# Side-chain changes in a minibinder for RusA

The target is the crossover junction endodeoxyribonuclease RusA from Oceanospirillales, and the binder is a helical miniprotein of 70 residues.

Target sequence: MIEFSIPFPPSVNNITAVAKGRKIMSKRGRQFKKDAVAAIKPQYRGPVQTGRLALRLTLYPPCRRKRDIDNYSKGVLDAITAANVWADDELVDDIRVIRGPVVKGGACFVEISKFEGMS

Starting binder sequence: QNLFARNMKKIIKLIRDLANGGDKRAIYREAKKVQRQLRREVKGLDPEAFKVPTAHAEELLKALMEEAAQ

Backbone model:
């Protein structure tokens, strides 16, 4: 079981921007990736994972604003890949996203385990 | 081995314990212990490299203790 905490991610709509008709990574997306990678490295020093994986995300929103929790996983997966925790996010066969209580400043808890198949 | 990562694992466990209806008084005491340990260890770390993860850990501990004190 691999476990670590990162900053609360931007929504999928806020990790990209449109420039000249092309999608690029936004300033918010770049800053989040940088901050998340910096948070992951002291928390995980293990090998790059290469087997099939299950991922659990617990989102702790920074405030009570209404949020659709399915909009907050993309940036997290990108950051985990950039931190070399796993070889590719394609390895994730099972993802669970959970809404946690409000936490000042927000947070995201990440749990990564071996995918055991359908139970 | 990484003492910062060990402290982060403890924080994650306490938040999970609180969400599962664990003993709030014990969780509060353990969170204060982790906060002291984290602050001691941060003094020996590169402040620029650990600025973001330290700030994040402090916010989680603060929120955890506030909820456990309810």
């Amino acid at each position: 079981m691999i476990e670590f905490s990162i900053p609360f991610p931007p929504s999928v709509n806020n990790i990209t921007a449109v420039a000249k008709g092309r999608k690029i990574m936004s300033k918010r997306g770049r800053q989040f990736k940088k901050d998340a990678v910096a948070a992951i490295k002291p928390q995980y020093r293990g090998p790059v994972q290469t087997g099939r994986l299950a991922l659990r995300l617990t989102l702790y929103p920074p405030c009570r604003r209404k949020r659709d929790i399915d909009n907050y996983s993309k940036g997290v997966l990108d950051a985990i890949t950039a931190a070399n925790v796993w070889a590719d996010d394609e390895l994730v066969d099972d993802i669970r996203v959970i809404r946690g209580p409000v936490v000042k400043g927000g947070a995201c808890f990440v749990e990564i385990s071996k995918f055991e198949g359908m139970s | 081995q990484n003492l910062f990562a060990r402290n982060m694992k403890k924080i994650i466990k306490l938040i999970r314990d609180l969400a599962n209806g664990g003993d709030k008084r014990a969780i509060y005491r353990e969170a204060k212990k982790v906060q002291r340990q984290l602050r001691r260890e941060v003094k020996g770390l590169d402040p620029e490299a650990f600025k973001v993860p330290t700030a994040h850990a402090e916010e989680l501990l603060k929120a955890l203790m506030e909820e456990a004190a309810q």

The site on the target has three parts. Strands supply E3, F4, S5, I6, Y60, A107 and F109. A helix supplies D35, A38, A39, P42 and Q43, and loops add P7 and the stretch from P101 to G106.

Every structure and binding effect here is computed by a prediction model, not measured. Each mutant is made from, and compared with, the parent sequence, meaning the best design so far. The first parent is the starting binder, which the model cannot place on the target with confidence.

## Mutant 1: F4D+A5I+M8Q+I12E

After F4D+A5I+M8Q+I12E, the binder is predicted to hold the target more loosely than the parent sequence does. Neither has a reliable pose, so there are no contacts to compare. Three hydrophobic side chains on binder helix 1 become polar or charged, which may remove useful packing surface, but no single change can be blamed.

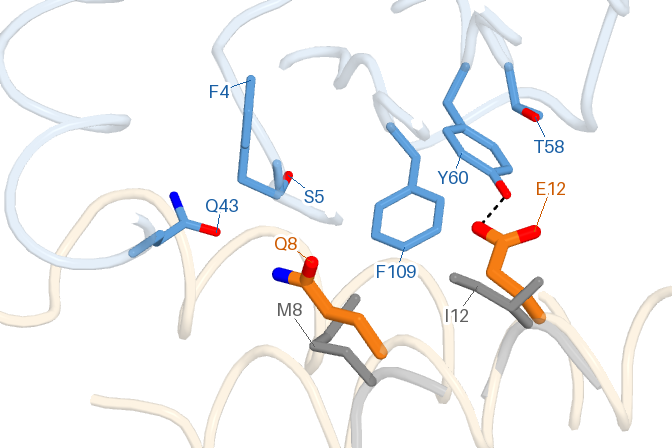
I12E and M8Q near target S5, Y60 and F109, with the old binder laid onto the new pose, old side chains in gray, new ones in orange and target residues in blue. In every panel, a dashed line is a polar contact in that particular model; the discussion ignores those that don't recur across predictions.

## Mutant 2: L60K

For L60K, the direction of predicted binding is downward. A leucine on binder helix 3 gives way to a flexible, positively charged lysine. The placement remains uncertain, so contacts cannot explain the decline.

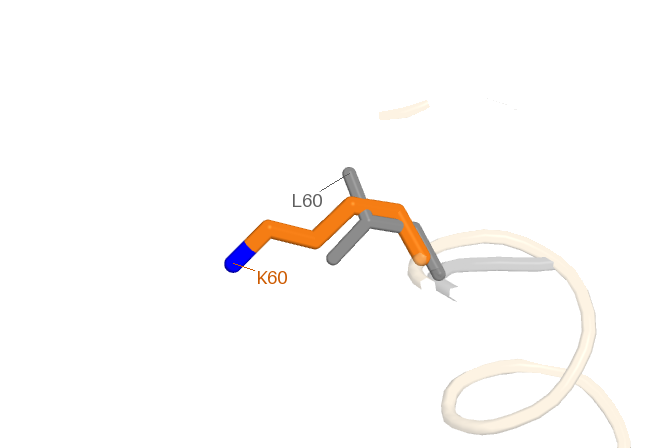
L60K, with the old binder laid onto the new pose and no target residue near enough to draw.

## Mutant 3: H56Q

Introduce H56Q and you get essentially no shift in modelled binding. Glutamine has roughly the reach of histidine and can also donate and accept hydrogen bonds, which may be why this helix 3 position tolerates it. There is no dependable pose to check that against, and the parent keeps H56.

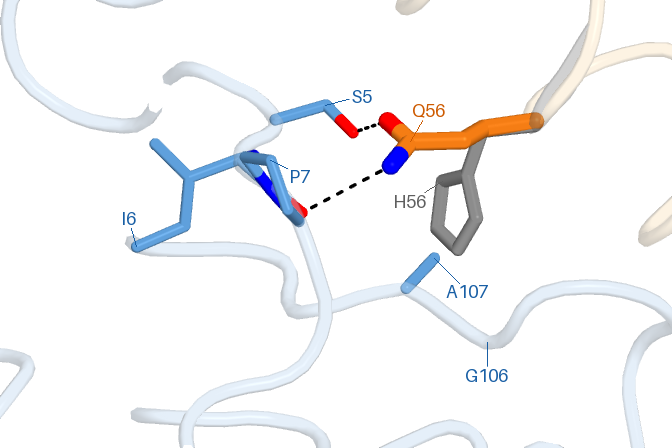
H56Q near target S5, I6 and A107, with the old binder overlaid on the new pose.

## Mutant 4: L60Q

The prediction for L60Q is that it probably makes a worse binder. The pose is again unresolved. Since neutral glutamine and charged lysine both fall behind leucine, lost hydrophobic character is a likelier cause than charge alone, whether it matters for the binder's fold or for the interface.

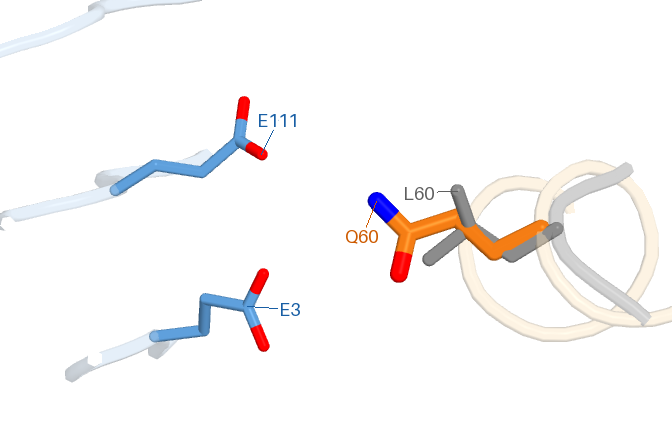
L60Q with target E3 and E111, the old binder superimposed on the new pose.

## Mutant 5: F4D

With F4D, the binder is expected to grip the target less tightly than the parent sequence does. This isolates one change from mutant 1: replacing the helix 1 aromatic ring with a short acid is unfavorable by itself. The model offers no trustworthy contacts to say why.

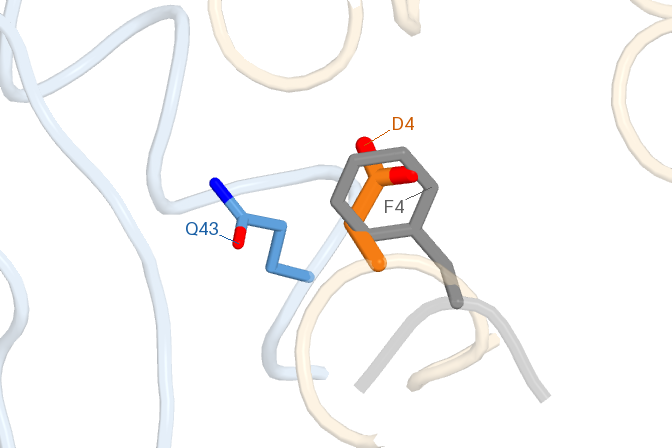
F4D beside target Q43, with the old binder laid onto the new pose.

## Mutant 6: N2R+I15F+H56A+E59Q

Computed binding moves downward with N2R+I15F+H56A+E59Q. The binder gains a positive charge in its opening loop and a ring on helix 1, while helix 3 loses an imidazole and a negative charge. With four changes and no settled pose, the cause stays open.

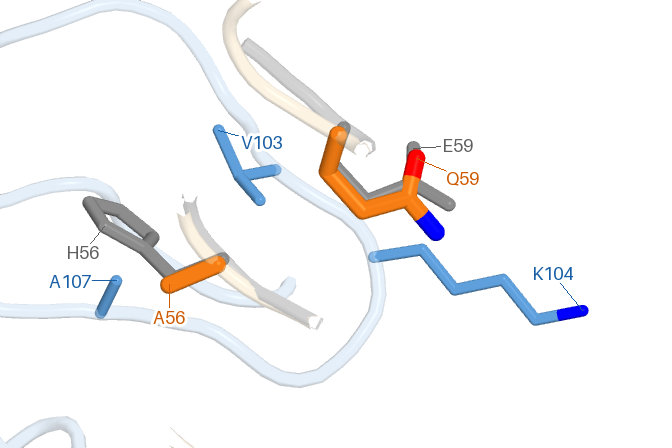
H56A and E59Q near target V103, K104 and A107, with the old binder overlaid on the new pose.

## Mutant 7: E59Y

Make the change E59Y and the result is a predicted decline in binding. On binder helix 3, a bulky aromatic replaces a soluble, helix-friendly glutamate. Neither version docks convincingly, so the decline cannot be traced to a contact.

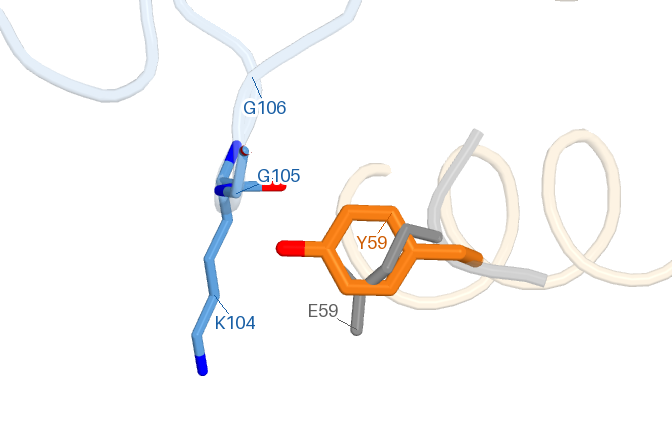
E59Y beside target K104, G105 and G106.

## Mutant 8: H56S

The model marks H56S as probably a worse binder, still without a firm placement. Serine can form hydrogen bonds, but it is much shorter than histidine or the tolerated glutamine. This suggests that polarity at binder position 56 is of limited use without reach.

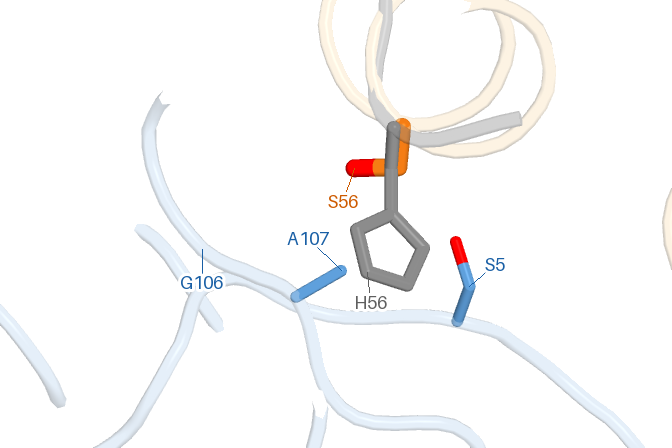
H56S near target S5, G106 and A107, with the old binder superimposed on the new pose.

## Mutant 9: A5V

After A5V, the binder is predicted to hold the target far more tightly than the parent sequence does. A confident pose now appears, with binder V5 on helix 1 resting against target E3 and Q43.

Valine adds just two methyl groups to alanine. They plausibly fill a gap beside the nonpolar stems of these target side chains, since even polar residues offer carbon surface for packing. A5V is carried forward into the new parent sequence.

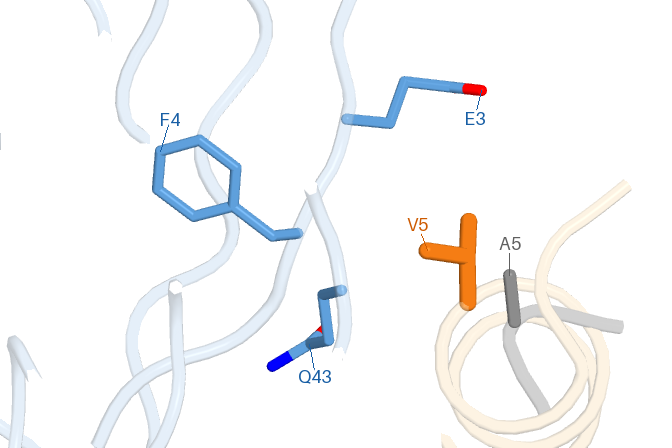
A5V among target E3, F4 and Q43, with the old binder laid onto the new pose.

## Mutant 10: A63N

For A63N, predicted binding heads sharply downward. Binder A63, on helix 3, lies against target K104. Asparagine keeps that contact and adds a hydrogen bond to the same residue's backbone. Elsewhere, binder K9 gains contact with target E3, while binder I15 loses target P101.

These small shifts do not explain so large a drop. They do show that an added hydrogen bond is no guarantee of a better prediction.

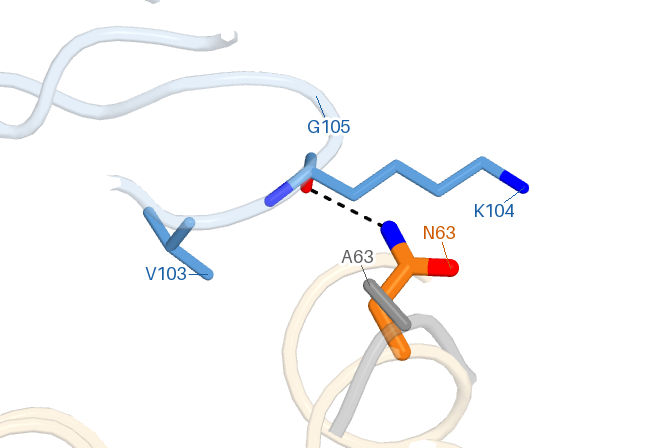
A63N beside target V103, K104 and G105.

## Mutant 11: H56L

Introduce H56L and you get a steep decline in modelled binding. In the parent, binder H56 forms hydrogen bonds to target S5 and the backbone of target I6, and it packs against both residues and target A107. Leucine touches target Y60 and A107 but can make neither bond. Binder V5 also loses target Q43, and binder R16 loses its hydrogen bond to target Y60.

Taken with the glutamine and serine results, this suggests that the position needs a polar group long enough to reach its partners.

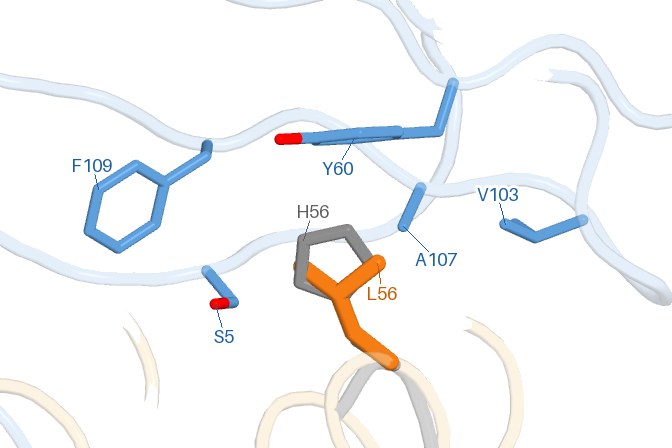
H56L near target S5, Y60 and A107, with the old binder overlaid on the new pose.

## Mutant 12: R16E

By prediction, R16E is probably a neutral change. Arginine on binder helix 1 forms a hydrogen bond to target Y60 and leans on target P101. Glutamate does both and also packs against that tyrosine. Binder K9 picks up target E3, and binder I15 lets go of target P101.

A tyrosine hydroxyl can donate or accept a hydrogen bond, which may explain why either charge serves. The parent keeps R16.

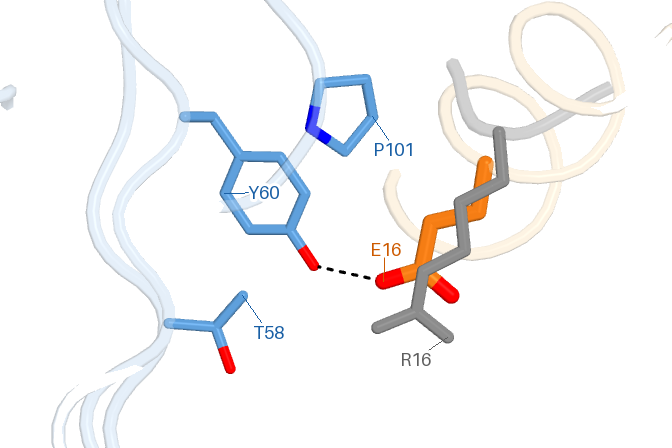
R16E with target T58, Y60 and P101.

## Mutant 13: I12F

With I12F, the binder is expected to hold on more tightly than the parent sequence does. The helix 1 isoleucine contacts target Y60 and F109, and phenylalanine extends that footprint to target S5 and A107. Its broad ring probably covers this partly aromatic strand surface more fully.

Other contacts adjust as well. Binder V5 gains target F109, binder K9 gains target E3, and binder V52 loses target A39. Binder H56 leaves target S5 and forms a hydrogen bond to the backbone of target G106. The parent sequence now carries A5V+I12F.

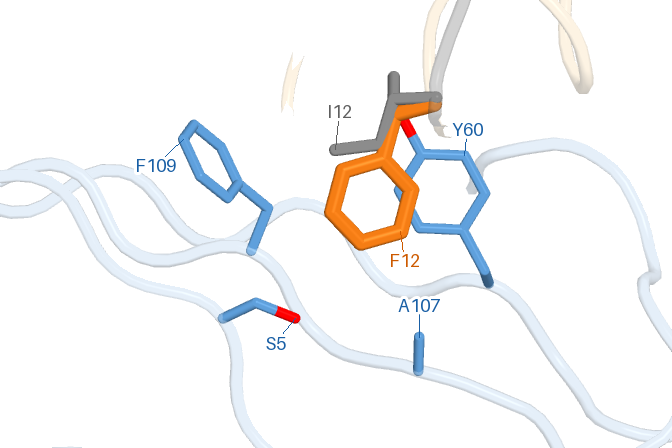
I12F among target S5, Y60, A107 and F109.

## Mutant 14: A63N

With A63N on this parent, computed binding stays about level. As before, asparagine keeps the contact with target K104 and adds a bond to its backbone, but this time no other contacts change. The same substitution is very costly in mutant 10, so its effect depends on the surrounding sequence. The parent stays as it is.

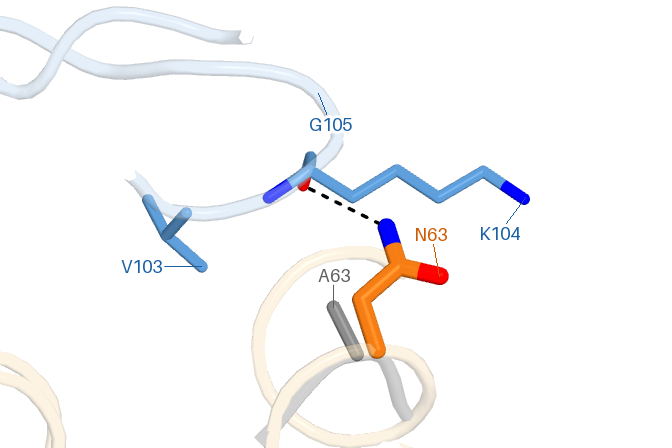
A63N next to target V103, K104 and G105.

## Mutant 15: F12L+I15G+F50T+A63N

Combine F12L+I15G+F50T+A63N and you get an improvement in predicted binding. On binder helix 1, L12 retains target Y60 and F109 but gives up target S5 and A107. Binder I15 lies against target Y60, P101 and V103, whereas glycine only grazes target V102 and V103. On binder helix 3, F50T reduces the packing against target P42 to a light touch, and N63 again bonds to the backbone of target K104.

Elsewhere, binder F4 gains target P42, and binder V52 gains target D35 and A39. Binder K9, A19 and L60 lose their packing against target E3, P101 and V103, respectively.

Trimming three large side chains may let the binder settle closer to the target helix, but no one change can take the credit. All four join A5V in the parent sequence.

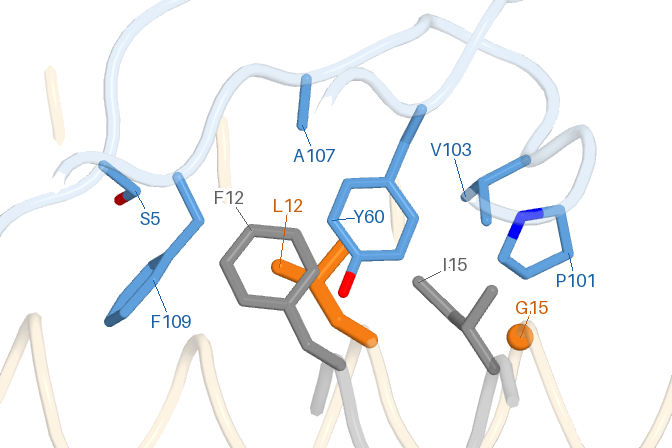
F12L and I15G near target Y60, P101, V103 and F109.

## Mutant 16: L12A

The model rates L12A as probably a worse binder. Leucine spans target Y60 and F109, while alanine reaches only the tyrosine. Binder N2 moves its hydrogen bond from the backbone of target P42 to that of target E3, and binder F4 loses target P42.

New contacts from binder V5 to target F4 and from binder M8 to target Y60 apparently do not compensate. Alanine seems too small to bridge the two rings.

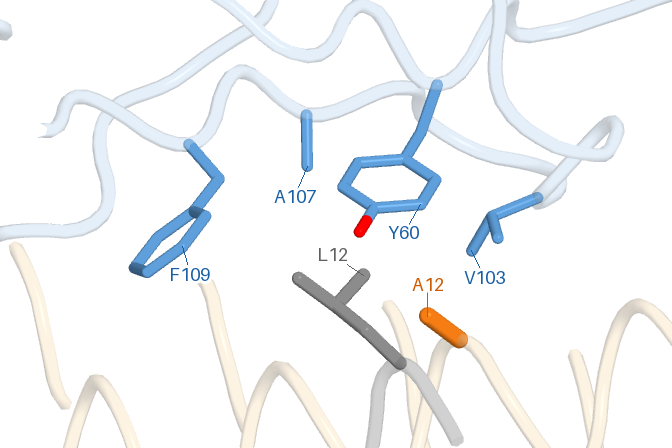
L12A with target Y60, V103, A107 and F109.

## Mutant 17: V5L

After V5L, the predicted hold on the target is looser than that of the parent sequence. Both side chains touch target E3 and F109, so the local contacts do not explain the difference. The only loss is between binder V52 and target A39. Since valine also outperforms alanine, a snug space is plausible, in which the longer leucine nudges the binder out of position.

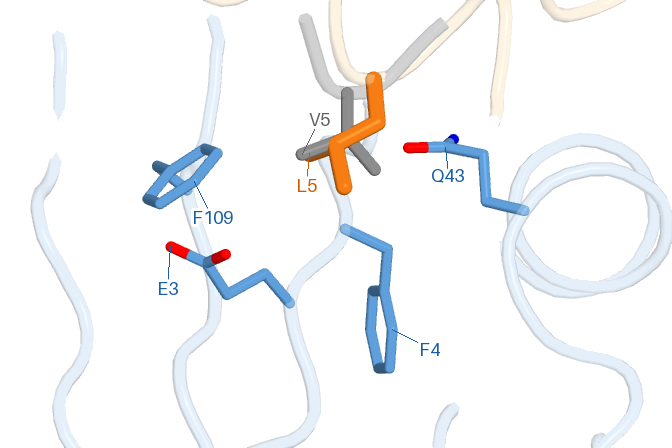
V5L among target E3, F4, Q43 and F109.

## Mutant 18: L12W

For L12W, the direction of modelled binding is steeply downward. Despite its size, tryptophan keeps only target Y60 and loses target F109, and binder F4 comes away from target P42. Phenylalanine does well here in an earlier parent, so the likely problem is the bulk or shape of the double ring rather than aromatic character.

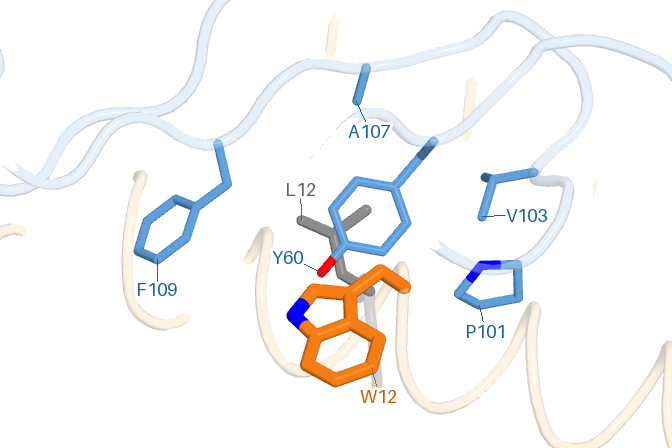
L12W near target Y60, P101 and F109.

## The resulting design: A5V+I12L+I15G+F50T+A63N

The best design overall is mutant 15. It has a confident modelled interface and is predicted to bind far better than the starting binder.

Final binder sequence: QNLFVRNMKKILKLGRDLANGGDKRAIYREAKKVQRQLRREVKGLDPEATKVPTAHAEELLKNLMEEAAQ

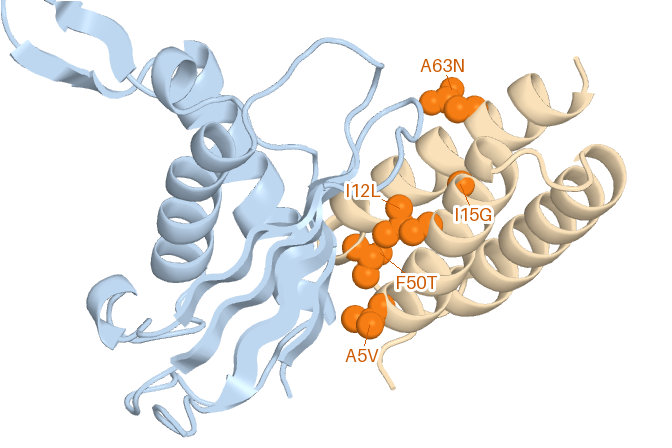
The whole final complex, with the target in pale blue, the binder in pale orange and the side chains that differ from the start as orange spheres.

## What this target wants from a binder

The predictions favor well-sized hydrophobic side chains where binder helix 1 meets the target strands. Binder position 5 does best with valine, against target E3 and F109. Binder position 12 suits leucine or phenylalanine, spanning target Y60 and F109. Nearby in the final model, binder M8 touches target S5 and binder K9 forms a salt bridge with target E3, while binder N2, F4, V52 and P53 cover the target helix.

On binder helix 3, the predictions favor a polar side chain with reach at position 56, where histidine bonds to the backbone of target G106. They also favor leucine at position 60, which rests against target G105. Binder G15, T50 and N63 are supported only as part of a combination, and position 16 tolerates either arginine or glutamate.

The binder changes to avoid, on these predictions, are alanine or leucine at position 5, alanine or tryptophan at 12, serine or leucine at 56, aspartate at 4, tyrosine at 59, and lysine or glutamine at 60.